# Antibody mutations against a transthyretin/hydroxyisourate hydrolase domain

The target is a transthyretin/hydroxyisourate hydrolase domain-containing protein from Pseudomonadota.

Target sequence: MQTISVHVVDVANGLVARNMRVDVLFHEAGQWRELVSGTVGGNGLVAAIEGVAEPMGAGRYELRLHVADYYRARGTALPEPAFMDVQVFRFAVADTTRHYHLPVKLTPWGLSCFRGA

Starting antibody Fv, numbered sequentially along each chain: VH: QVQLLESGGKLVKPGGSLRLSCAASGFTFSGDESIWIRQAPGKGLEWISYIAYSSSYKIYADSLMGRFTISRDNAKNSLYLQMNSLRTEDTAVYYCARLAYLVNLWTDEIILETHWGQGTLVTVSS VL: DIVMTQSPLSLPVTPGEPASISCRSSQSLLEGYSNDEFEWYLQKPGQSPQLLIYLLSNRFSGVPDRFSGSGSGTDFTLKISRVEAEDAGVYYCMQDINGRWTFGGGTKVEIK

Here is the predicted structure of the unmutated complex.
């Protein structure tokens, strides 16, 4: 049974990126369709993504991270336009029997996202 | 160590106004989301309001919207609650609380840093 | 609006015996865009509330290991493996959704 998890850390402040909006989209029929949206919780995970009851299918996915809004809510001075506004990470699920974990570590100036397991 | 101290609670007549303050002191303060909570005599805890660090995001308990305003002055490490049009049911001990979810970047361990004040009593009575 | 319902409302306990407090949320922690934070607090007589458990099961600094939290979905439990006299007070569950806190009604633990 395939599931996806996302864990978001604000490296610039040494904090869980709590309350950052995260969207997950699926590529279908030439377009990106939103599957789920949620916010990062105190455990660093997005419960809405963890809470999807049905298996996600094989195919192409897109993660959207609302980085600028997060840092603005923290009072971080950002340039206009912000260097990173809504950041995108695209990935594919081929093996629907596996869990896909996506750790994210970010600053206002960059992010690291990869499949951690 | 961080200490939170609420002040400004007193006896006020119905319809009056009152401003509560919550002063933070301490050598290390990690950044915070801040909250007001109240407890009427003999009753449970009731959340009042929340403010993000930048003040860009504020929310209020539905029954109190429009009468109370949360604010903060980060340069003074202070949190405020402006209470207007006070009613007898607003009689309570008012607590401020602050929190941050810290991450150890080597271990990914999450630790909650949180502090509550000792409370300040607001009495609304004729 | 989310309602947190605690049971029992009052819990007399003999020292050394286990105790269990339940909390039920009207909305699953797995729904929507919540921060999924669930906490247990103890308020001893004449004191401000003290955090015991955060993120469902993590003991806060200085909390004895006789306290444990568990649960998922809408049902949550705080257990005390061996109640001591200092554990008397009112216990509250709390759910934090995007900065909106909802407390349970409280469970008064009394030492017999």
């Amino acid at each position: 049974m395939q599931t996806i998890s996302v864990h978001v850390v604000d490296v610039a402040n040494g904090l869980v990126a709590r309350n950052m909006r995260v969207d997950v989209l699926f590529h279908e029929a030439g377009q990106w369709r939103e599957l789920v949206s949620g916010t990062v919780g105190g455990n660093g995970l997005v419960a809405a993504i963890e809470g999807v009851a049905e298996p996600m299918g094989a195919g192409r996915y897109e993660l959207r991270l609302h980085v600028a809004d997060y840092y603005r809510a923290r009072g971080t001075a950002l340039p206009e336009p912000a260097f990173m506004d809504v950041q995108v990470f695209r990935f594919a699920v081929a093996d629907t029997t596996r869990h896909y974990h996506l750790p994210v570590k970010l600053t206002p100036w960059g992010l690291s996202c990869f499949r951690g397991a | 160590q961080v200490q939170l101290l609420e002040s400004g609670g007193k006896l006020v007549k119905p319809g009056g106004s009152l401003r509560l303050s919550c002063a933070a002191s301490g050598f290390t303060f990690s950044g915070d989301e801040s909250i007001w909570i109240r407890q009427a005599p003999g009753k449970g805890l009731e959340w009042i309001s929340y403010i993000a660090y930048s003040s860009s995001y504020k929310i209020y308990a539905d029954s109190l919207m429009g009468r109370f305003t949360i604010s903060r002055d980060n340069a003074k490490n202070s949190l405020y609650l402006q209470m207007n049009s006070l009613r007898t049911e607003d009689t309570a001990v008012y607590y401020c609380a602050r929190l941050a979810y810290l991450v150890n970047l080597w271990t990914d361990e999450i630790i909650l840093e949180t502090h509550w004040g000792q409370g300040t009593l607001v009495t609304v009575s004729s | 609006d989310i309602v947190m319902t605690q049971s029992p409302l009052s819990l007399p306990v003999t020292p050394g015996e286990p105790a269990s407090i339940s909390c039920r949320s009207s909305q699953s922690l797995l729904e929507g865009y919540s921060n999924d934070e669930f906490e247990w607090y103890l308020q001893k007589p004449g004191q401000s509330p003290q955090l015991l458990i955060y993120l469902l099961s993590n003991r806060f600094s200085g909390v004895p290991d006789r306290f444990s939290g568990s649960g998922s979905g809408t049902d949550f439990t705080l257990k005390i493996s061996r109640v001591e006299a200092e554990d008397a007070g009112v216990y509250y569950c709390m759910q934090d959704i995007n900065g909106r806190w909802t407390f349970g009604g409280g469970t008064k633990v009394e030492i017999k």

Every structure here, and every gain, loss or lack of change, is a computed estimate rather than a measurement.

## Light-chain Leu30Ile

What does rearranging a leucine in CDR-L1 do? The mutation is predicted to be harmless, and the starting design remains the parent. Leucine only grazes the target's Ala47 and Ala48, and isoleucine grazes Ala47 and Gly51, so there is probably little fit to disturb.

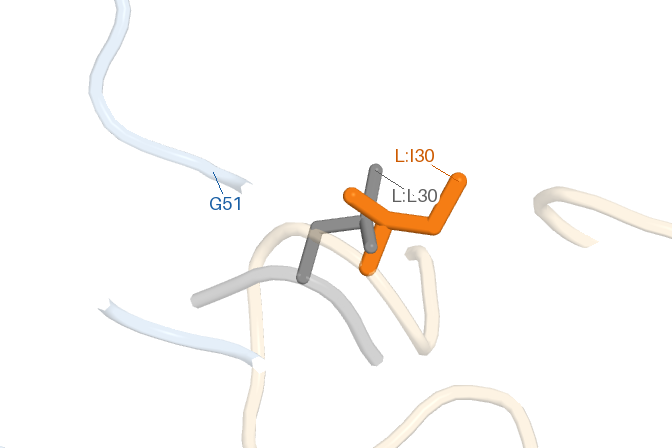
Light-chain Leu30Ile near target Gly51, with the old side chain gray, the new one orange and the target's residues blue. Dashes in these pictures mark polar contacts in a single prediction; only those that persist from model to model count as bonds in the text.

## Heavy-chain Ser54Ala and Ser56Asp

What happens when two CDR-H2 serines are replaced? The modelled interaction holds steady, and the parent stays. Ser54 hydrogen-bonds to the backbone of target Arg72 and Ala73, whereas alanine only brushes that region. Asp56 loses the serine's faint contact. These bonds appear dispensable.

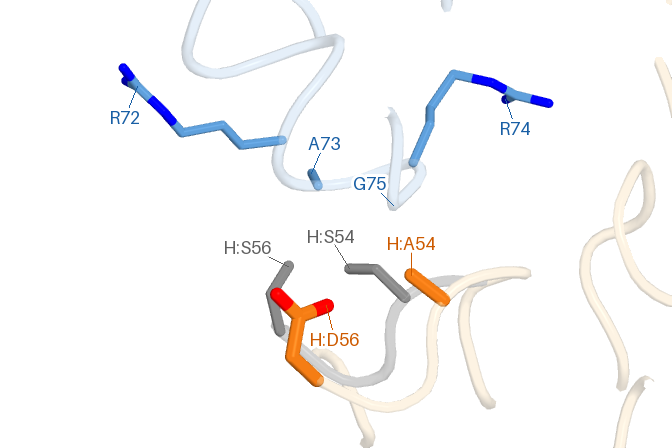
Heavy-chain Ser54Ala and Ser56Asp with target Arg72, Ala73, Arg74 and Gly75.

## Light-chain Tyr33Phe and Asp96Lys

How does removing a hydroxyl while reversing a charge fare? No real change is predicted, so neither mutation is kept. In CDR-L3, Lys96 gives up the aspartate's salt bridge to target Arg18. In CDR-L1, Phe33 rests against target Glu50, where tyrosine merely skimmed Gly38. The effects may offset, or both may be small.

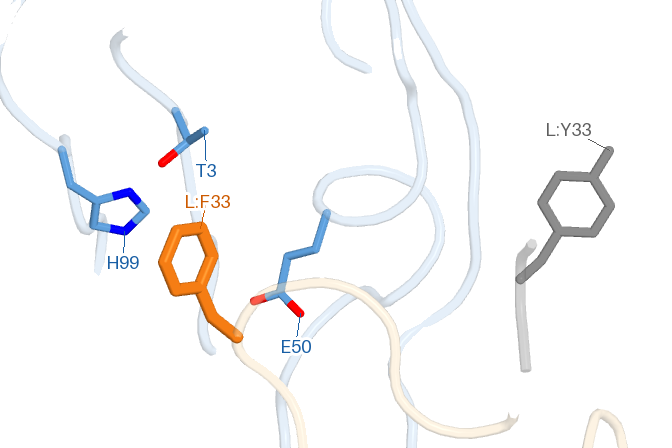
Light-chain Tyr33Phe with target Thr3, Glu50 and His99, the old binder overlaid on the new pose.

## Heavy-chain Ala52Asn with light-chain Glu31Tyr and Gly32Ser

What comes of one change in CDR-H2 and two in CDR-L1? Together they are expected to help, and this variant becomes the parent. Glu31 has no stable contact, but Tyr31 lies against target Glu50 and Gly51. Asn52, like alanine, only brushes target Ala73, and Ser32 makes no lasting contact. A neutral ring plausibly suits this acidic spot better than a carboxylate, though no variant isolates it.

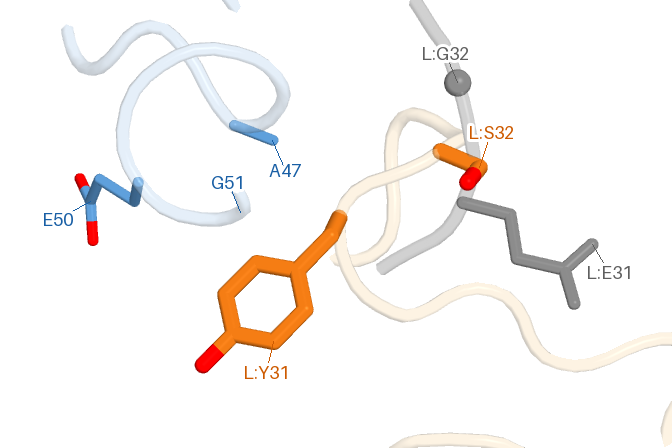
Light-chain Glu31Tyr and Gly32Ser with target Ala47, Glu50 and Gly51, the old binder overlaid on the new pose.

## Heavy-chain Gly31Asp with light-chain Asp96Gly

Suppose one chain gains an aspartate and the other loses one? The result is a large predicted loss, and the variant is dropped. Asp31 in CDR-H1 retains glycine's backbone hydrogen bond to target Arg74. Gly96 loses the salt bridge to target Arg18, and heavy-chain Val103 slips off target Val16. Lysine at 96 was tolerated, so the missing bridge alone is a poor explanation. Glycine may loosen CDR-L3, or Asp31 may carry a cost.

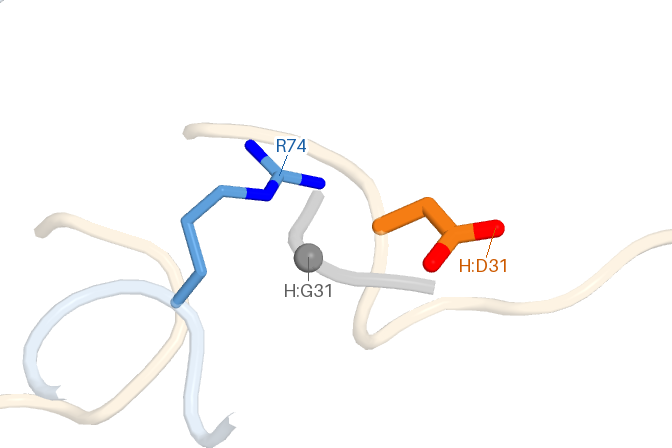
Heavy-chain Gly31Asp beside target Arg74.

## Heavy-chain Leu105Ile

Does side-chain branching matter here in CDR-H3? The swap is predicted to be neutral and is not carried forward. Both residues sit against target Val11, and isoleucine adds a backbone hydrogen bond to target Lys105, while heavy-chain Leu102 leaves target Leu15. Either greasy side chain seems adequate.

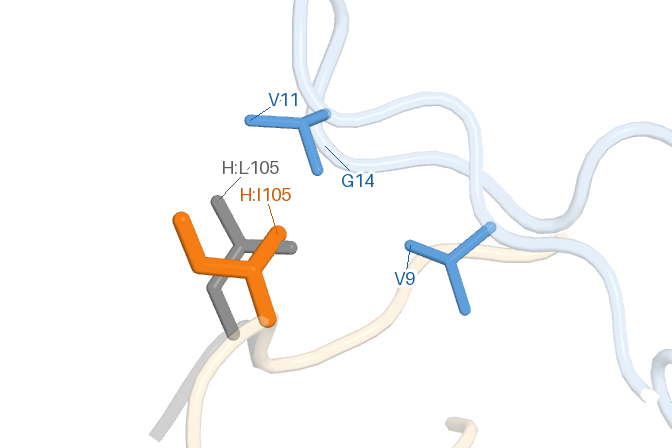
Heavy-chain Leu105Ile with target Val9, Val11 and Gly14.

## Heavy-chain Gly31Ile and Leu102Thr with light-chain Asp36Glu

What follows from changing three loops at once? The modelled interaction is about as strong as before, and the parent stands. Ile31 loses the backbone bond to target Arg74, Thr102 keeps leucine's contact with target Leu15, and neither acid at 36 engages steadily. As the pose shifts, heavy-chain Tyr50 gains a hydrogen bond to target Asn19 and light-chain Glu37 loses its salt bridge to target Arg18, perhaps an even trade.

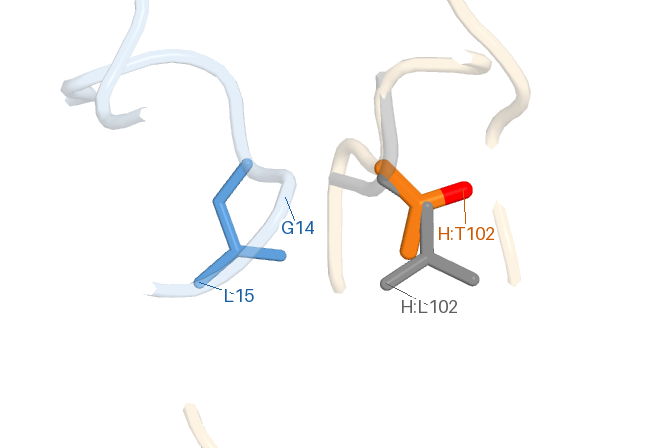
Heavy-chain Leu102Thr with target Gly14 and Leu15.

## Light-chain Tyr33Leu

What if this CDR-L1 ring becomes aliphatic? That is expected neither to help nor to hurt, so tyrosine stays. Leucine settles against target Ala48, where tyrosine only grazed Ala47, but heavy-chain Leu102 loses touch with target Leu15. The position appears permissive.

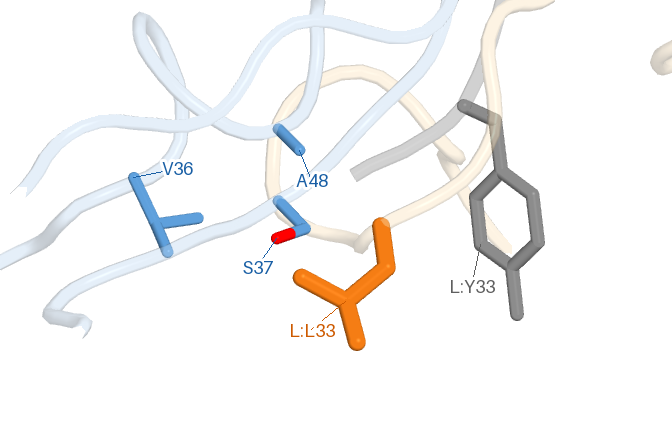
Light-chain Tyr33Leu with target Val36, Ser37 and Ala48, the old binder overlaid on the new pose.

## Light-chain Tyr31Phe and Leu55Phe

How does phenylalanine do at these two positions? The modelled interaction gets weaker, and the parent is retained. Phe31 keeps target Gly51 but loses Glu50. Phe55 in CDR-L2 meets target Gly42 and Asn43 just as leucine does, and heavy-chain Tyr53 leaves target Gly75. The hydroxyl of Tyr31 may matter beside the acid, although extra bulk at 55 could also be responsible.

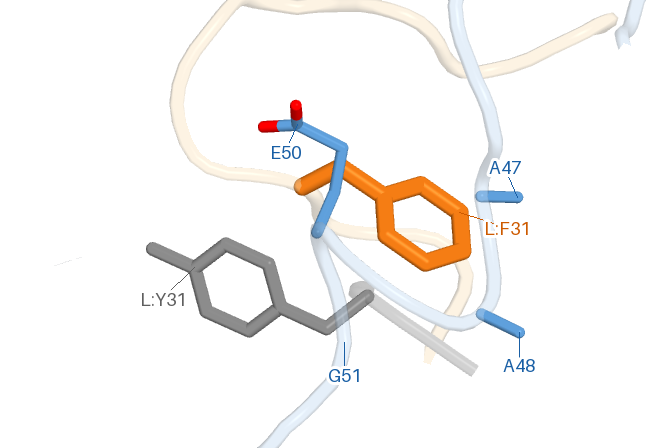
Light-chain Tyr31Phe with target Ala47, Ala48, Glu50 and Gly51, the old binder overlaid on the new pose.

## Heavy-chain Leu99Phe with light-chain Gly99Asn

What do larger side chains do in the two CDR3 loops? They bring a predicted gain, giving a new parent. Both old residues hardly reach target Arg18. Phe99 now lies against it, and Asn99 hydrogen-bonds to it and to target Asn19. The pose shifts, with heavy-chain Tyr50 also bonding to Asn19 and light-chain Glu37 giving up its salt bridge to Arg18. An aromatic face and an amide oxygen both suit arginine, so either mutation may contribute.

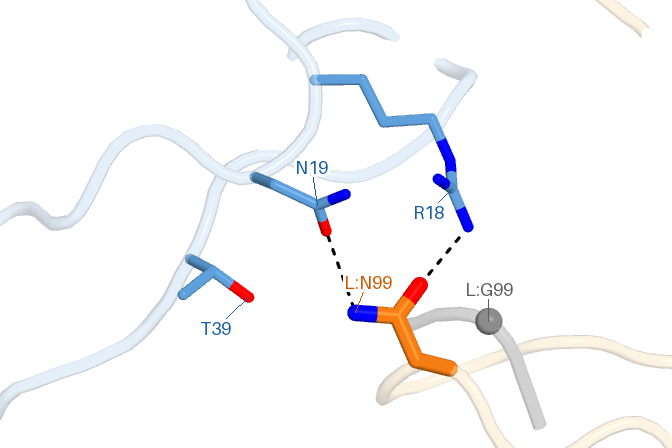
Light-chain Gly99Asn with target Arg18, Asn19 and Thr39, the old binder overlaid on the new pose.

## Light-chain Glu37Ser and Ile97Arg

What about removing an acid and adding a base? The pair is predicted to be harmless, and the parent is unchanged. Glu37 rests against target Gly41 and Asn43, while serine only skims Asn43. Arg97 makes fuller contact with target Ala47 than isoleucine does, possibly compensating.

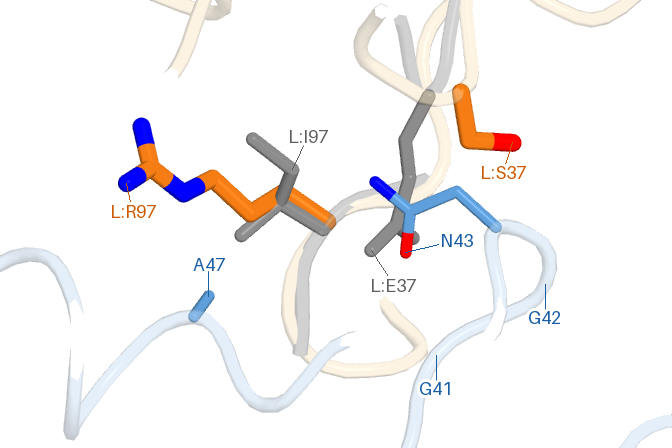
Light-chain Glu37Ser and Ile97Arg with target Gly41, Gly42, Asn43 and Ala47.

## Heavy-chain Ser54Ala and Trp106Val

How does alanine at 54 fare alongside a smaller residue in CDR-H3? The modelled interaction gets stronger, and both mutations pass into the parent. Ala54 loses serine's side-chain hydrogen bond to target Ala73 but keeps the backbone bond and close fit. Neither tryptophan nor valine at 106 touches the target steadily. The contacts do not explain this gain.

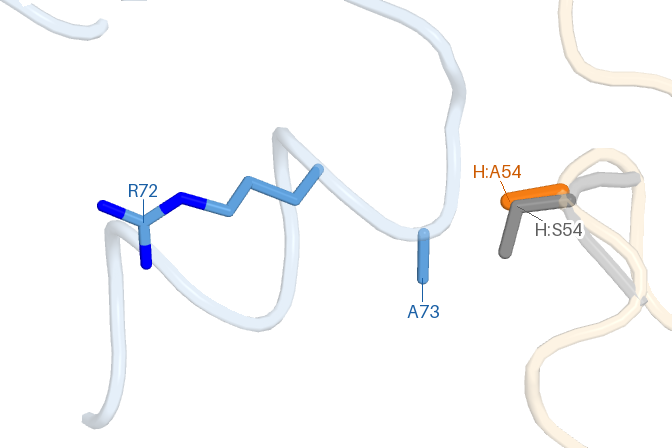
Heavy-chain Ser54Ala with target Arg72 and Ala73.

## Heavy-chain Ala54Trp and Tyr101Lys

What happens with a big ring in CDR-H2 and a positive charge in CDR-H3? This is expected to hurt badly, and the variant is discarded. In the parent, Ala54 fits against target Ala73, while Tyr101 covers target Val16, Arg18 and Gly42. The variant yields no reliable model of the complex, so its contacts are unknown. Tryptophan could crowd the target, and lysine would replace a broad ring with a like charge beside Arg18.

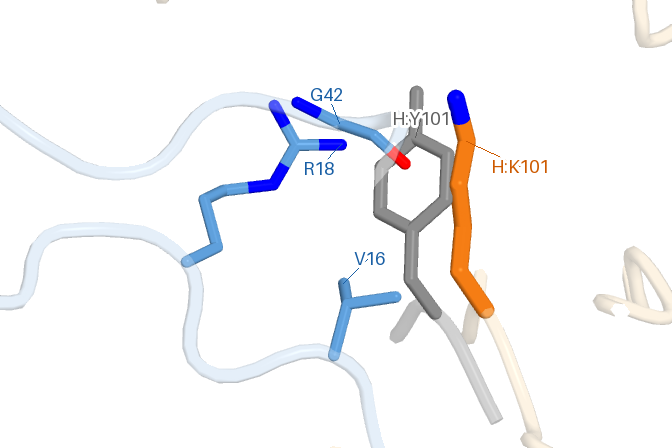
Heavy-chain Tyr101Lys with target Val16, Arg18 and Gly42.

## Heavy-chain Tyr101Thr and Leu105Val

And if two CDR-H3 residues become short and branched? The pair is predicted to be very harmful, so the parent stays. Thr101 keeps its backbone bond and contact with target Val16 but no longer reaches Arg18 or Gly42. Heavy-chain Glu33 also loses its bonds to target Arg18 and Asn19. Val105 still meets target Val11 and adds a backbone bond to target Lys105, as the tolerated isoleucine did. The missing ring is therefore the likelier cause, though neither Tyr101 mutation is tested alone.

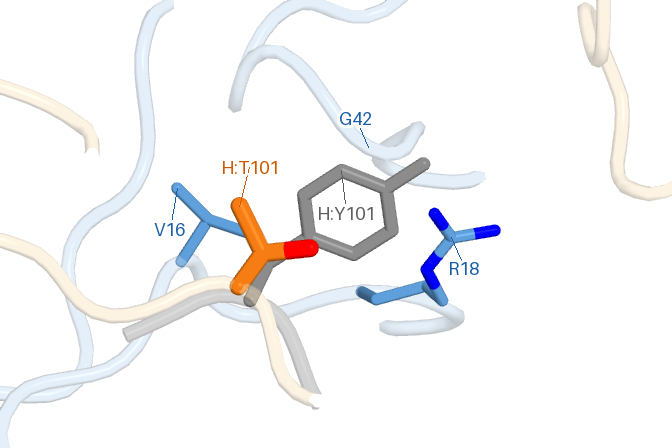
Heavy-chain Tyr101Thr with target Val16, Arg18 and Gly42.

## Light-chain Asp36Pro

What does proline do within CDR-L1? It is predicted to be helpful and is kept. Aspartate has no stable contact, and proline only brushes target Asn43. Nearby, however, light-chain Ser32 gains a hydrogen bond to target His99, and light-chain Glu37 gains one to the backbone of target Gly42. Proline restricts the backbone and may hold the loop in a shape that positions these neighbours.

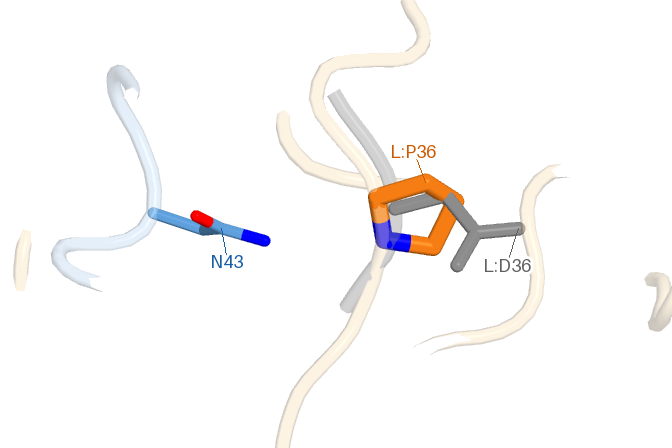
Light-chain Asp36Pro beside target Asn43.

## The resulting design and what the target favors

The Asp36Pro variant is the best overall, with a large predicted gain over the start. It carries heavy-chain Ala52Asn, Ser54Ala, Leu99Phe and Trp106Val, and light-chain Glu31Tyr, Gly32Ser, Asp36Pro and Gly99Asn.

Final sequence: VH: QVQLLESGGKLVKPGGSLRLSCAASGFTFSGDESIWIRQAPGKGLEWISYINYASSYKIYADSLMGRFTISRDNAKNSLYLQMNSLRTEDTAVYYCARFAYLVNLVTDEIILETHWGQGTLVTVSS VL: DIVMTQSPLSLPVTPGEPASISCRSSQSLLYSYSNPEFEWYLQKPGQSPQLLIYLLSNRFSGVPDRFSGSGSGTDFTLKISRVEAEDAGVYYCMQDINNRWTFGGGTKVEIK

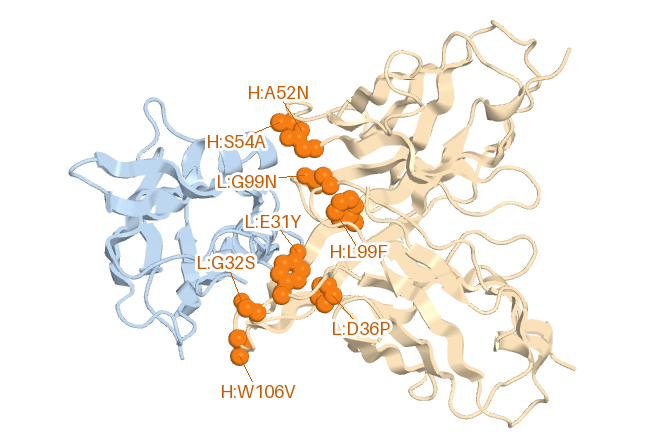
The whole final complex, with the target pale blue, the binder pale orange and side chains that differ from the start as orange spheres.

The predictions favor surrounding target Arg18 and Asn19 with complementary groups: rings at heavy-chain 99 and 101, an acid at heavy-chain 33, and hydrogen-bonding partners at heavy-chain Tyr50 and light-chain Asn99. Beside them, aliphatic heavy-chain residues at 103, 105 and 110 cover target Val9, Val11, Leu15 and Val16. Backbone bonds from heavy-chain 101 and 103 secure this patch, and heavy-chain Asp108 pairs with target Lys105.

At the flanks, the models favor a small residue at heavy-chain 54 against target Ala73, tyrosine at light-chain 31 near target Glu50, and proline at light-chain 36, which probably shapes its loop. Light-chain 30 and 33 tolerate the hydrophobic swaps tried.

The predictions argue most strongly against replacing heavy-chain Tyr101. They also advise caution with a bulky residue at heavy-chain 54, aspartate at heavy-chain 31, glycine at light-chain 96, and phenylalanine at light-chain 31 or 55, although each of these warnings rests on paired mutations.